A nanobody against a Pseudoalteromonas lysozyme inhibitor domain protein

A tyrosine on a loop is the landmark of this site, with a tryptophan beside it and an aspartate at the end of the preceding strand. It belongs to the target, a C-type lysozyme inhibitor domain-containing protein from Pseudoalteromonas, and the binder is a nanobody of 122 residues. Every structure and outcome here comes from computation, with no assay behind it.

Target sequence: MRVLVYFLLVGLIACSNNYQVSTINYKNLTKSQTFTLTSTCGDKVIAIKIEGYGNSTGSSVIHLMLNGEAYKSETLDGEFRFKWSGDWYSEKAIIRYIANSDSITNLTLSYRMECV

Starting nanobody: QVQLVESGGGLVQAGGSLRLSCAASGFTFSSYNMAWFRRAPGKEREFVAAISSDGDKTFYTDSVKGRFTISRDHAKNTVSLQMNSLRPEDTAVYYCAAKLPSLWGLRGFGYWGQGTRVTVSA

Predicted starting complex, target first:
Amino acid sequence: MRVLVYFLLVGLIACSNNYQVSTINYKNLTKSQTFTLTSTCGDKVIAIKIEGYGNSTGSSVIHLMLNGEAYKSETLDGEFRFKWSGDWYSEKAIIRYIANSDSITNLTLSYRMECV
Amino acid sequence: QVQLVESGGGLVQAGGSLRLSCAASGFTFSSYNMAWFRRAPGKEREFVAAISSDGDKTFYTDSVKGRFTISRDHAKNTVSLQMNSLRPEDTAVYYCAAKLPSLWGLRGFGYWGQGTRVTVSA
């Protein structure tokens, strides 16, 4: 019994080297806040892919920030899903969530950064 | 044949300004993202700035934000780096580089210039 579980865990670890996906869940968001997505592959990032999904009781907004300004934006209302992808040259990506005063949002962010 | 030729390097006092230029030929310039990298003595080459093929998006390493501005000119096939408020730690050889925009799959910078030296004296 323990040996089978050990082999399954080892097998899972061995298969996940080049395209690690990080998933973060945010439940019951009611206030504006900032999230930082961090590279798992160091300082040689050349691309990013972000997928967001969840639900919101009102219209709130989420931004991918570049140089202190909104670069990509999505309105989060009802059941939502969005994808952002493209060139990225930083080991961090700043996400800014802007709450509507009456909104409650459940948000899942899944992302990966590609490195050389 | 592809060429990227940098110019505009030199010696400058701290607090001064320089403008680097990179002339591109031998490829479809408007299809490529352009970037500047630098290598300081004893250090690995590091990213400085990039500009998207359509010129719409710019990227900067944190240490140069607010001081450096990347731009491109499709009519002249050039990319430029305006460097203001220079500091001694900006001393490096600066390299121009080009790559196609990322499509899922790894793509590195495939074309590089020879570099231009910038020395910032205290």
């Amino acid at each position: 019994m323990r040996v089978l579980v050990y082999f399954l865990l080892v097998g899972l670890i061995a298969c996940s080297n080049n395209y690690q996906v990080s998933t973060i869940n945010y439940k019951n968001l009611t206030k504006s806040q900032t999230f930082t997505l961090t590279s798992t592959c160091g300082d040689k990032v050349i691309a990013i892919k972000i997928e967001g999904y969840g639900n919101s009781t009102g219209s709130s907004v989420i931004h991918l920030m570049l140089n202190g300004e909104a670069y990509k934006s999505e309105t989060l209302d009802g059941e939502f899903r969005f994808k952002w992808s493209g060139d990225w040259y930083s080991e961090k990506a700043i996400i800014r969530y802007i709450a509507n005063s009456d909104s409650i949002t459940n948000l899942t962010l899944s992302y990966r950064m590609e490195c050389v | 044949q592809v060429q990227l030729v940098e110019s505009g390097g030199g010696l400058v006092q701290a607090g001064g300004s320089l403008r680097l230029s990179c002339a591109a030929s031998g490829f479809t310039f408007s299809s490529y993202n352009m970037a500047w990298f630098r290598r300081a003595p004893g250090k690995e080459r590091e990213f400085v700035a990039a500009i998207s093929s359509d010129g719409d998006k710019t990227f900067y390493t944190d240490s140069v934000k607010g001081r450096f501005t990347i731009s491109r000119d499709h009519a002249k096939n050039t990319v430029s780096l305006q460097m203001n408020s220079l500091r001694p730690e900006d001393t490096a050889v600066y390299y121009c580089a080009a790559k196609l925009p990322s499509l899922w799959g790894l793509r590195g910078f495939g074309y590089w210039g020879q570099g231009t030296r910038v020395t910032v004296s205290a």

Numbering runs sequentially along each chain and follows no antibody scheme. The tyrosine is target Y89, and the starting nanobody surrounds it with framework F47, A50 and F59 of CDR2, and K99 and F109 of CDR3. The aspartate, target D87, forms a salt bridge with binder K99 and hydrogen bonds with binder N33 and S102. Elsewhere, binder K57 lies against target Y71, T58 hydrogen-bonds to target N67, and W104 rests on target K49 and S85. All mutations are in the nanobody, and each design is made from and compared with the best one so far, the template.

1. F59->D in CDR2 and R107->Y in CDR3 are together predicted to be damaging. In the template, F59 sits against target L66, D87, W88 and Y89, while R107 only grazes target I46 and V116. An aspartate would put a negative charge in a largely hydrophobic patch next to target D87. That is a plausible cause, but the design has no reliable pose and the mutations are not separated.

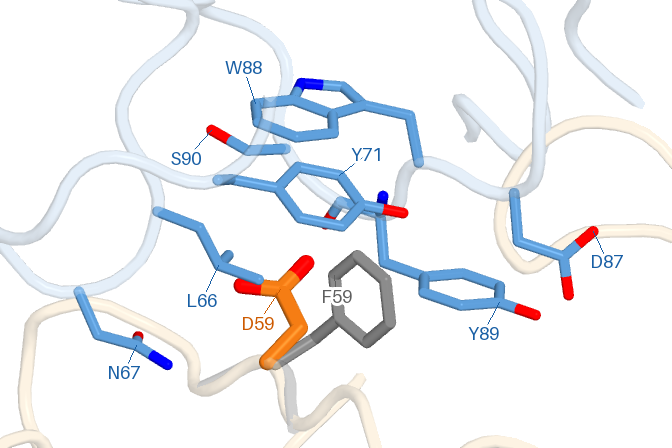
F59->D laid onto the template's pose near target L66, D87, W88 and Y89, with the old side chain gray, the new one orange and target residues blue. Each close-up shows one of several predicted models, with close polar atoms joined by dashes; the description keeps to bonds found in a majority of the models.

2. With R107->E alone, predicted affinity decreases. The mutation reverses the charge of a CDR3 residue that just brushes target I46 and V116, and the model can no longer place the nanobody with confidence. Such marginal contacts do not explain the loss.

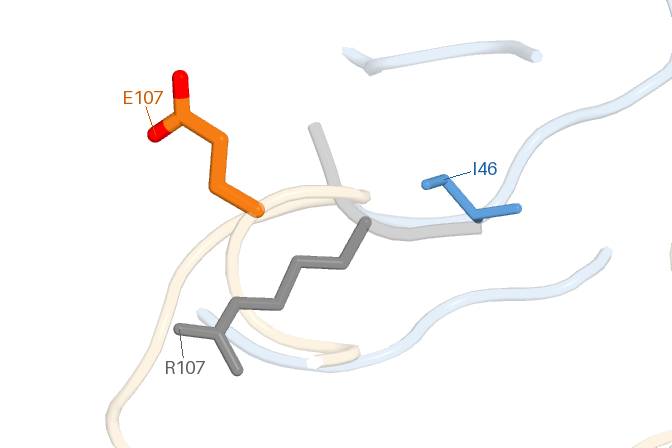
R107->E beside target I46.

3. N33->F in CDR1 and T58->V in CDR2 lower predicted affinity. Both replace a hydrogen-bonding side chain with a nonpolar one: N33 bonds to target D87, and T58 bonds to target N67 through both backbone and side chain. Valine keeps threonine's shape without its hydroxyl, and phenylalanine cannot donate a hydrogen bond to a carboxylate. Either loss could matter, and the new arrangement is uncertain.

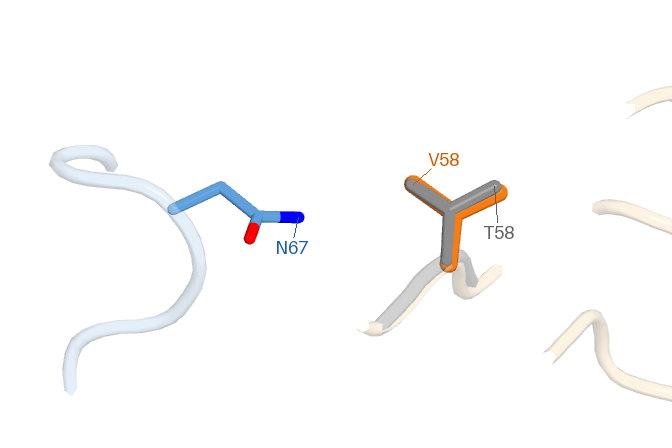
T58->V laid onto the template's pose, next to target N67.

4. For F59->R in CDR2 with L106->Q in CDR3, predicted affinity is lower. Arginine puts a flexible, charged chain where a ring lay against target L66, W88 and Y89, and glutamine makes a light contact with target I46 and E114 more polar. The arginine could in principle pair with target D87, but no dependable pose supports that. Lost aromatic packing seems the likelier cause, though L106->Q may contribute.

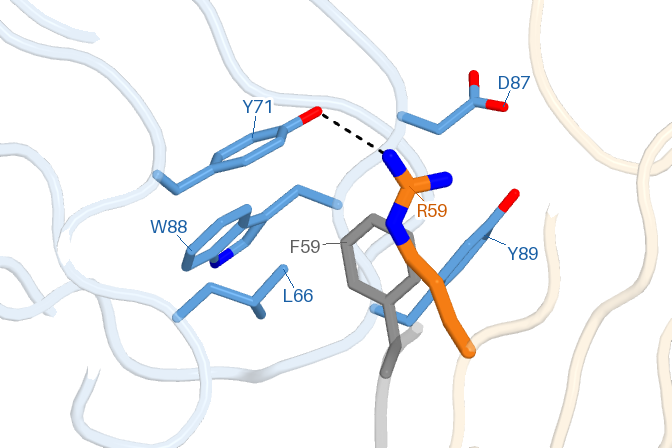
F59->R among target L66, Y71, D87, W88 and Y89.

5. S102->K and G108->R, both in CDR3, are predicted to be damaging. S102 hydrogen-bonds to target D87 through its backbone and hydroxyl, and G108 skims target V116. Lysine complements aspartate in charge, but is probably too long to reproduce serine's close geometry, while arginine adds bulk where there was no side chain. With the pose unresolved, neither mutation can be singled out.

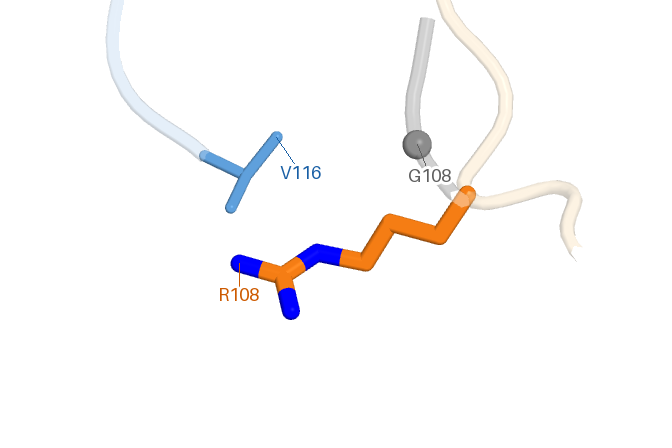
G108->R laid onto the template's pose, near target V116.

6. With D54->E in CDR2 and G110->A in CDR3, predicted affinity increases. Neither position holds a steady contact with the target before or after, so the contacts offer no explanation. Alanine may restrain the CDR3 backbone, and glutamate carries the same charge farther out, but any benefit from either is conjecture. Both mutations are carried forward in the new template.

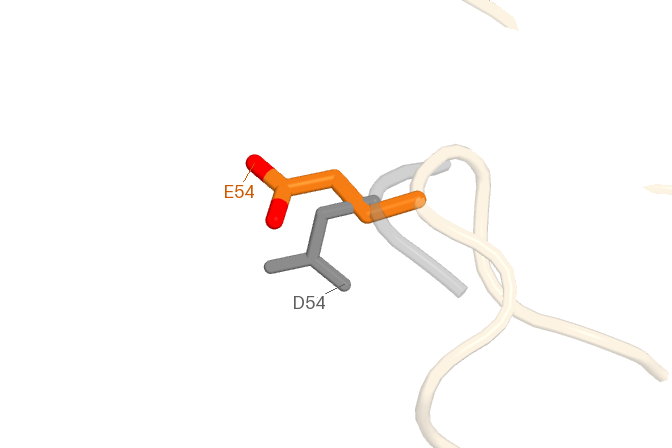
D54->E, with no target residue close enough to be drawn.

7. K57->P in CDR2 and R107->E in CDR3 are predicted to be tolerated, leaving affinity about the same. Proline keeps the contact with target Y71 and adds target L66, while binder T58 loses a hydrogen bond to target N67, so gain and loss may cancel. E107 grazes target I46 as the arginine did. Since R107->E was unfavorable alone in design 2, its effect appears to depend on the surrounding sequence. The template is unchanged.

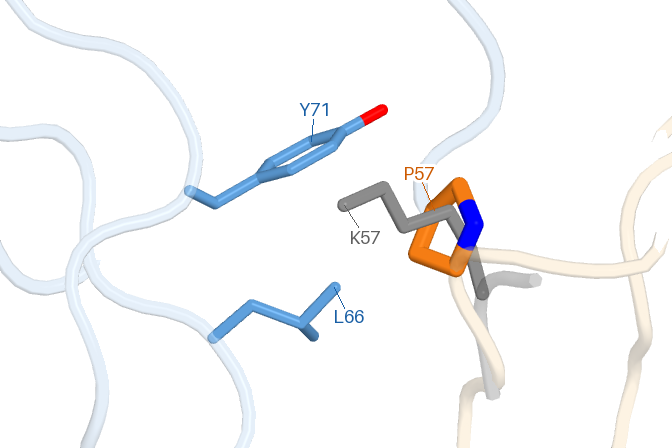
K57->P beside target L66 and Y71.

8. K99->F and F109->I, both in CDR3, lower predicted affinity sharply. The first removes the salt bridge to target D87, and the second replaces a ring that rests on target Y89 with a smaller, branched side chain. No trustworthy pose emerges. Disturbing the partners of both central target residues probably accounts for the size of the loss, though the share of each is unknown.

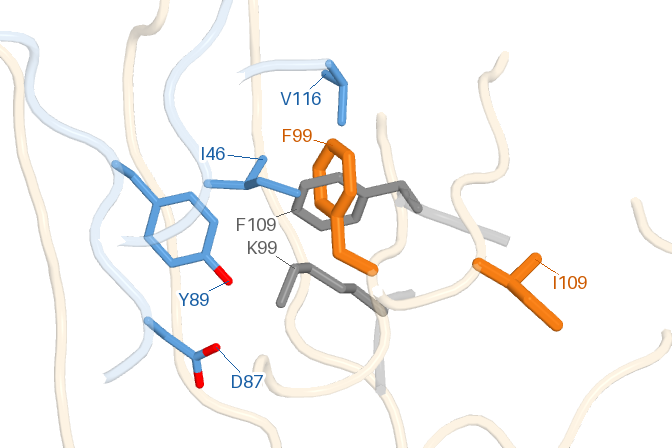
K99->F and F109->I with target I46, D87, Y89 and V116.

9. F59->N, alone in CDR2, is predicted to be severely damaging. A small polar amide is unlikely to cover the surface that phenylalanine spans across target L66, D87, W88 and Y89, and the complex loses its defined pose. Acidic, basic and neutral polar replacements have now all appeared in poorer designs, which suggests that the large hydrophobic ring is what matters.

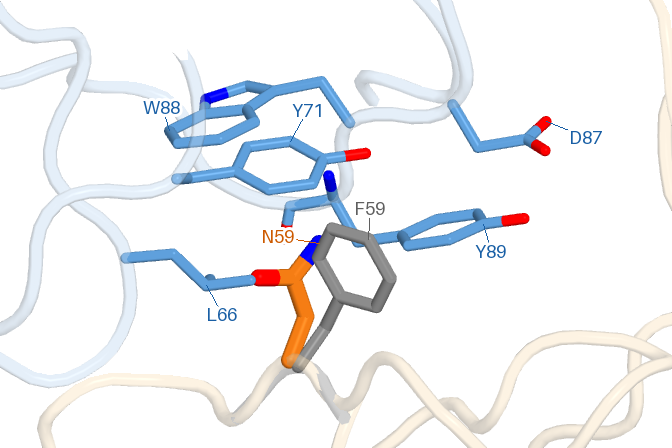
F59->N laid onto the template's pose, among target L66, Y71, D87, W88 and Y89.

10. After K57->M in CDR2, predicted affinity is lower. Lysine lies along target Y71, and methionine might be expected to do likewise, yet the model does not settle on a pose. Loss of the charge is an incomplete explanation, because the design with uncharged proline here was tolerated. The contacts leave this result open.

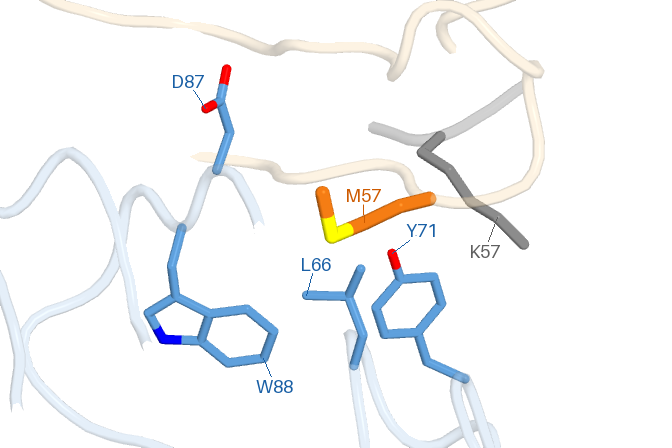
K57->M with target L66, Y71, D87 and W88.

11. P101->H in CDR3 decreases predicted affinity. The proline makes only glancing contact with target D87, so little direct packing is at stake. It does lie between binder K99 and S102, which both engage that aspartate, and its rigid backbone may help position them. Histidine could loosen or crowd this stretch, although the structure is too uncertain to tell.

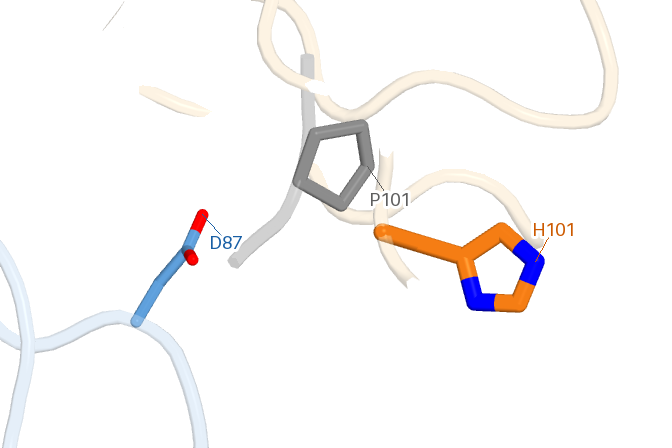
P101->H near target D87.

12. S31->D in CDR1 and G55->R in CDR2 are together predicted to be advantageous. Neither the old nor the new residues touch the target consistently, and the one change in contacts is that binder W104 no longer rests on target K49. The gain therefore has no evident source at the interface and cannot be assigned to either mutation. This design becomes the template.

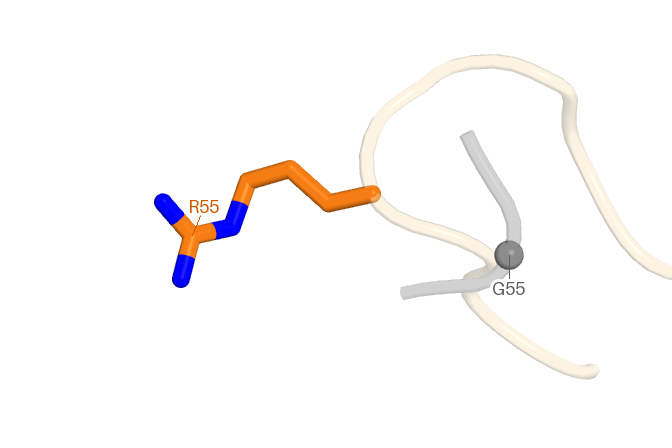
G55->R, with the old binder laid onto the new pose and no target residue close enough to be drawn.

13. With S52->L in CDR2, predicted affinity is higher. Serine made no lasting contact, whereas leucine reaches target Y89. Its neighbors engage too: binder E54 now lies against target Y71 and hydrogen-bonds to it, and binder R55 bonds to that tyrosine's backbone. In exchange, binder T58 loses a hydrogen bond to target N67, and K99 loses a contact with target I46. The added nonpolar cover and closer seating of CDR2 apparently outweigh these losses, and L52 joins the template.

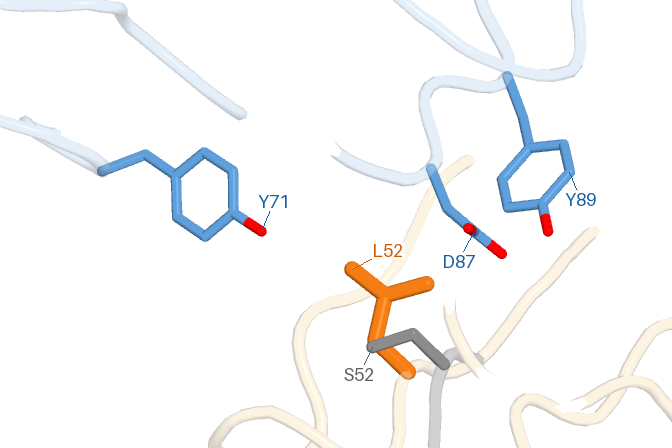
S52->L with target Y71, D87 and Y89.

14. A50->V in CDR2 increases predicted affinity. Alanine already touches target Y89, and valine keeps that contact with a slightly larger nonpolar side chain, probably filling spare room beside the ring. Binder L52 now also meets target D87, and T58 recovers its hydrogen bond to target N67. The valine is carried forward.

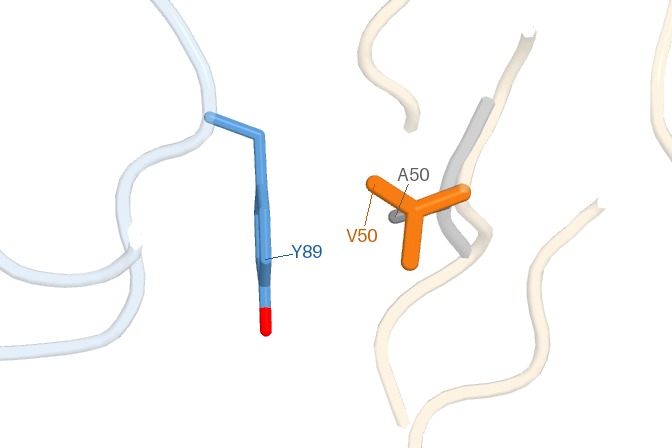
A50->V beside target Y89.

15. With E54->Y in CDR2, predicted affinity decreases steeply. Although E54 had no steady partner when it was introduced, in this template it rests against target Y71, hydrogen-bonds to it and forms a salt bridge with target K72. Tyrosine is bulkier and cannot supply the negative charge. Losing these interactions is the likely reason that no convincing pose remains.

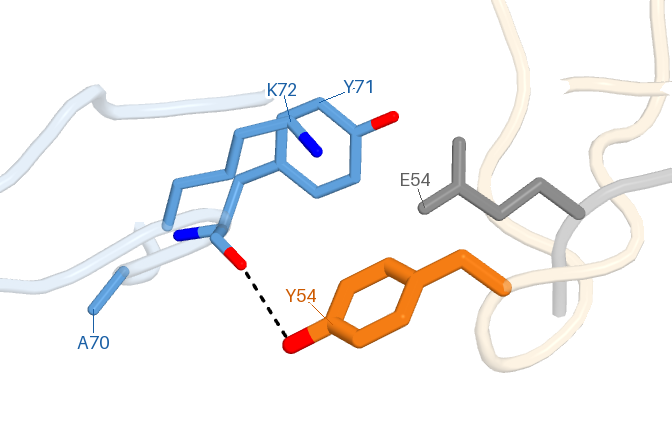
E54->Y near target A70, Y71 and K72.

16. L52->N in CDR2 and L106->W in CDR3 are predicted to be strongly damaging. In the template, L52 lies against target D87 and Y89, and L106 sits on target I46 and E114. Asparagine returns position 52 to a polar residue, plausibly undoing the benefit of leucine, while tryptophan may be too large for the space over the target's strands. The pose is unreliable, and either or both could be responsible.

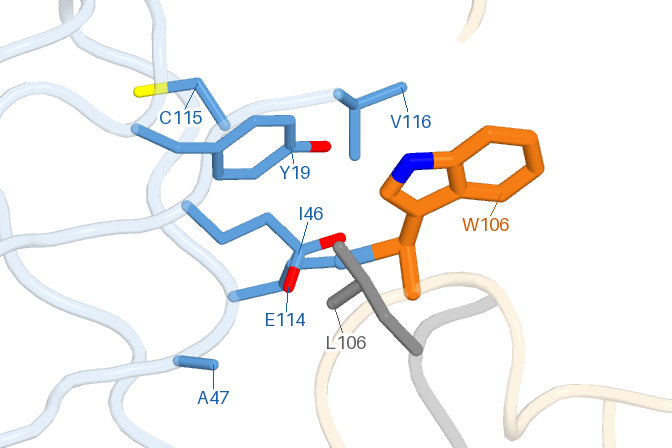
L106->W with target Y19, I46, A47, E114, C115 and V116.

17. For V50->L in CDR2 with R107->K in CDR3, predicted affinity is much lower. Both changes are chemically conservative, yet the nanobody is no longer placed with any certainty. V50 sits directly against target Y89, whereas R107 only brushes target I46 and V116. Leucine may overfill a space that accepts alanine and suits valine, but position 107 was sensitive in design 2, so the lysine cannot be excluded as a cause.

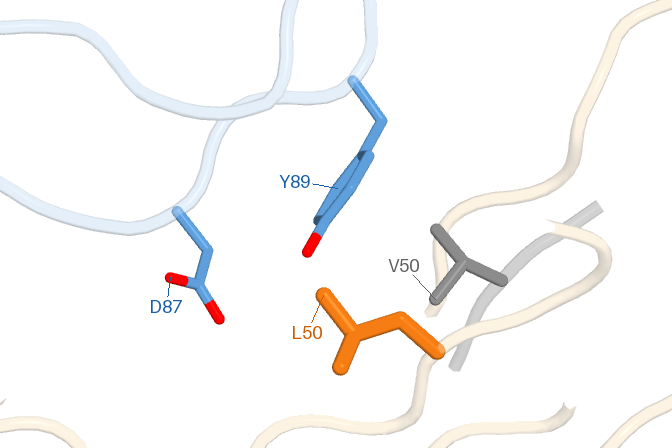
V50->L beside target D87 and Y89.

The best design overall is design 14, which carries S31->D, A50->V, S52->L, D54->E, G55->R and G110->A. Its predicted affinity is far higher than that of the starting nanobody, and its interface is modelled with confidence.

Final nanobody: QVQLVESGGGLVQAGGSLRLSCAASGFTFSDYNMAWFRRAPGKEREFVAVILSERDKTFYTDSVKGRFTISRDHAKNTVSLQMNSLRPEDTAVYYCAAKLPSLWGLRGFAYWGQGTRVTVSA

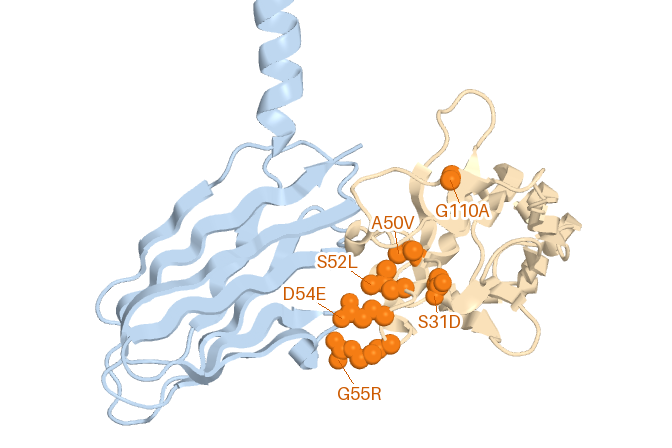
The whole final complex, with the target pale blue, the binder pale orange and the side chains that differ from the start as orange spheres.

The predictions favor a binder that encloses target Y89 in closely fitted hydrophobic side chains: phenylalanines at binder positions 47, 59 and 109, valine at 50 and leucine at 52. Single mutations support V50, L52 and F59, which also covers target L66 and W88. The case for F47 rests on the modelled structure alone.

Next to this cluster, the favored designs give target D87 polar partners, with a positive charge at binder K99 and small hydrogen-bonding side chains at N33 and S102, and they keep proline at 101. Along CDR2, an acidic E54 pairs with target K72 and joins R55 and K57 around target Y71, while T58 offers its hydroxyl to target N67. In CDR3, a medium-sized nonpolar L106 covers target I46 and E114.

The predictions disfavor polar or charged residues at binder position 59, tyrosine at 54, methionine at 57 and histidine at 101. On the less direct evidence of paired mutations, they also argue against removing the polar partners of target D87, putting a polar residue back at binder position 52, or going larger than valine at 50 or leucine at 106.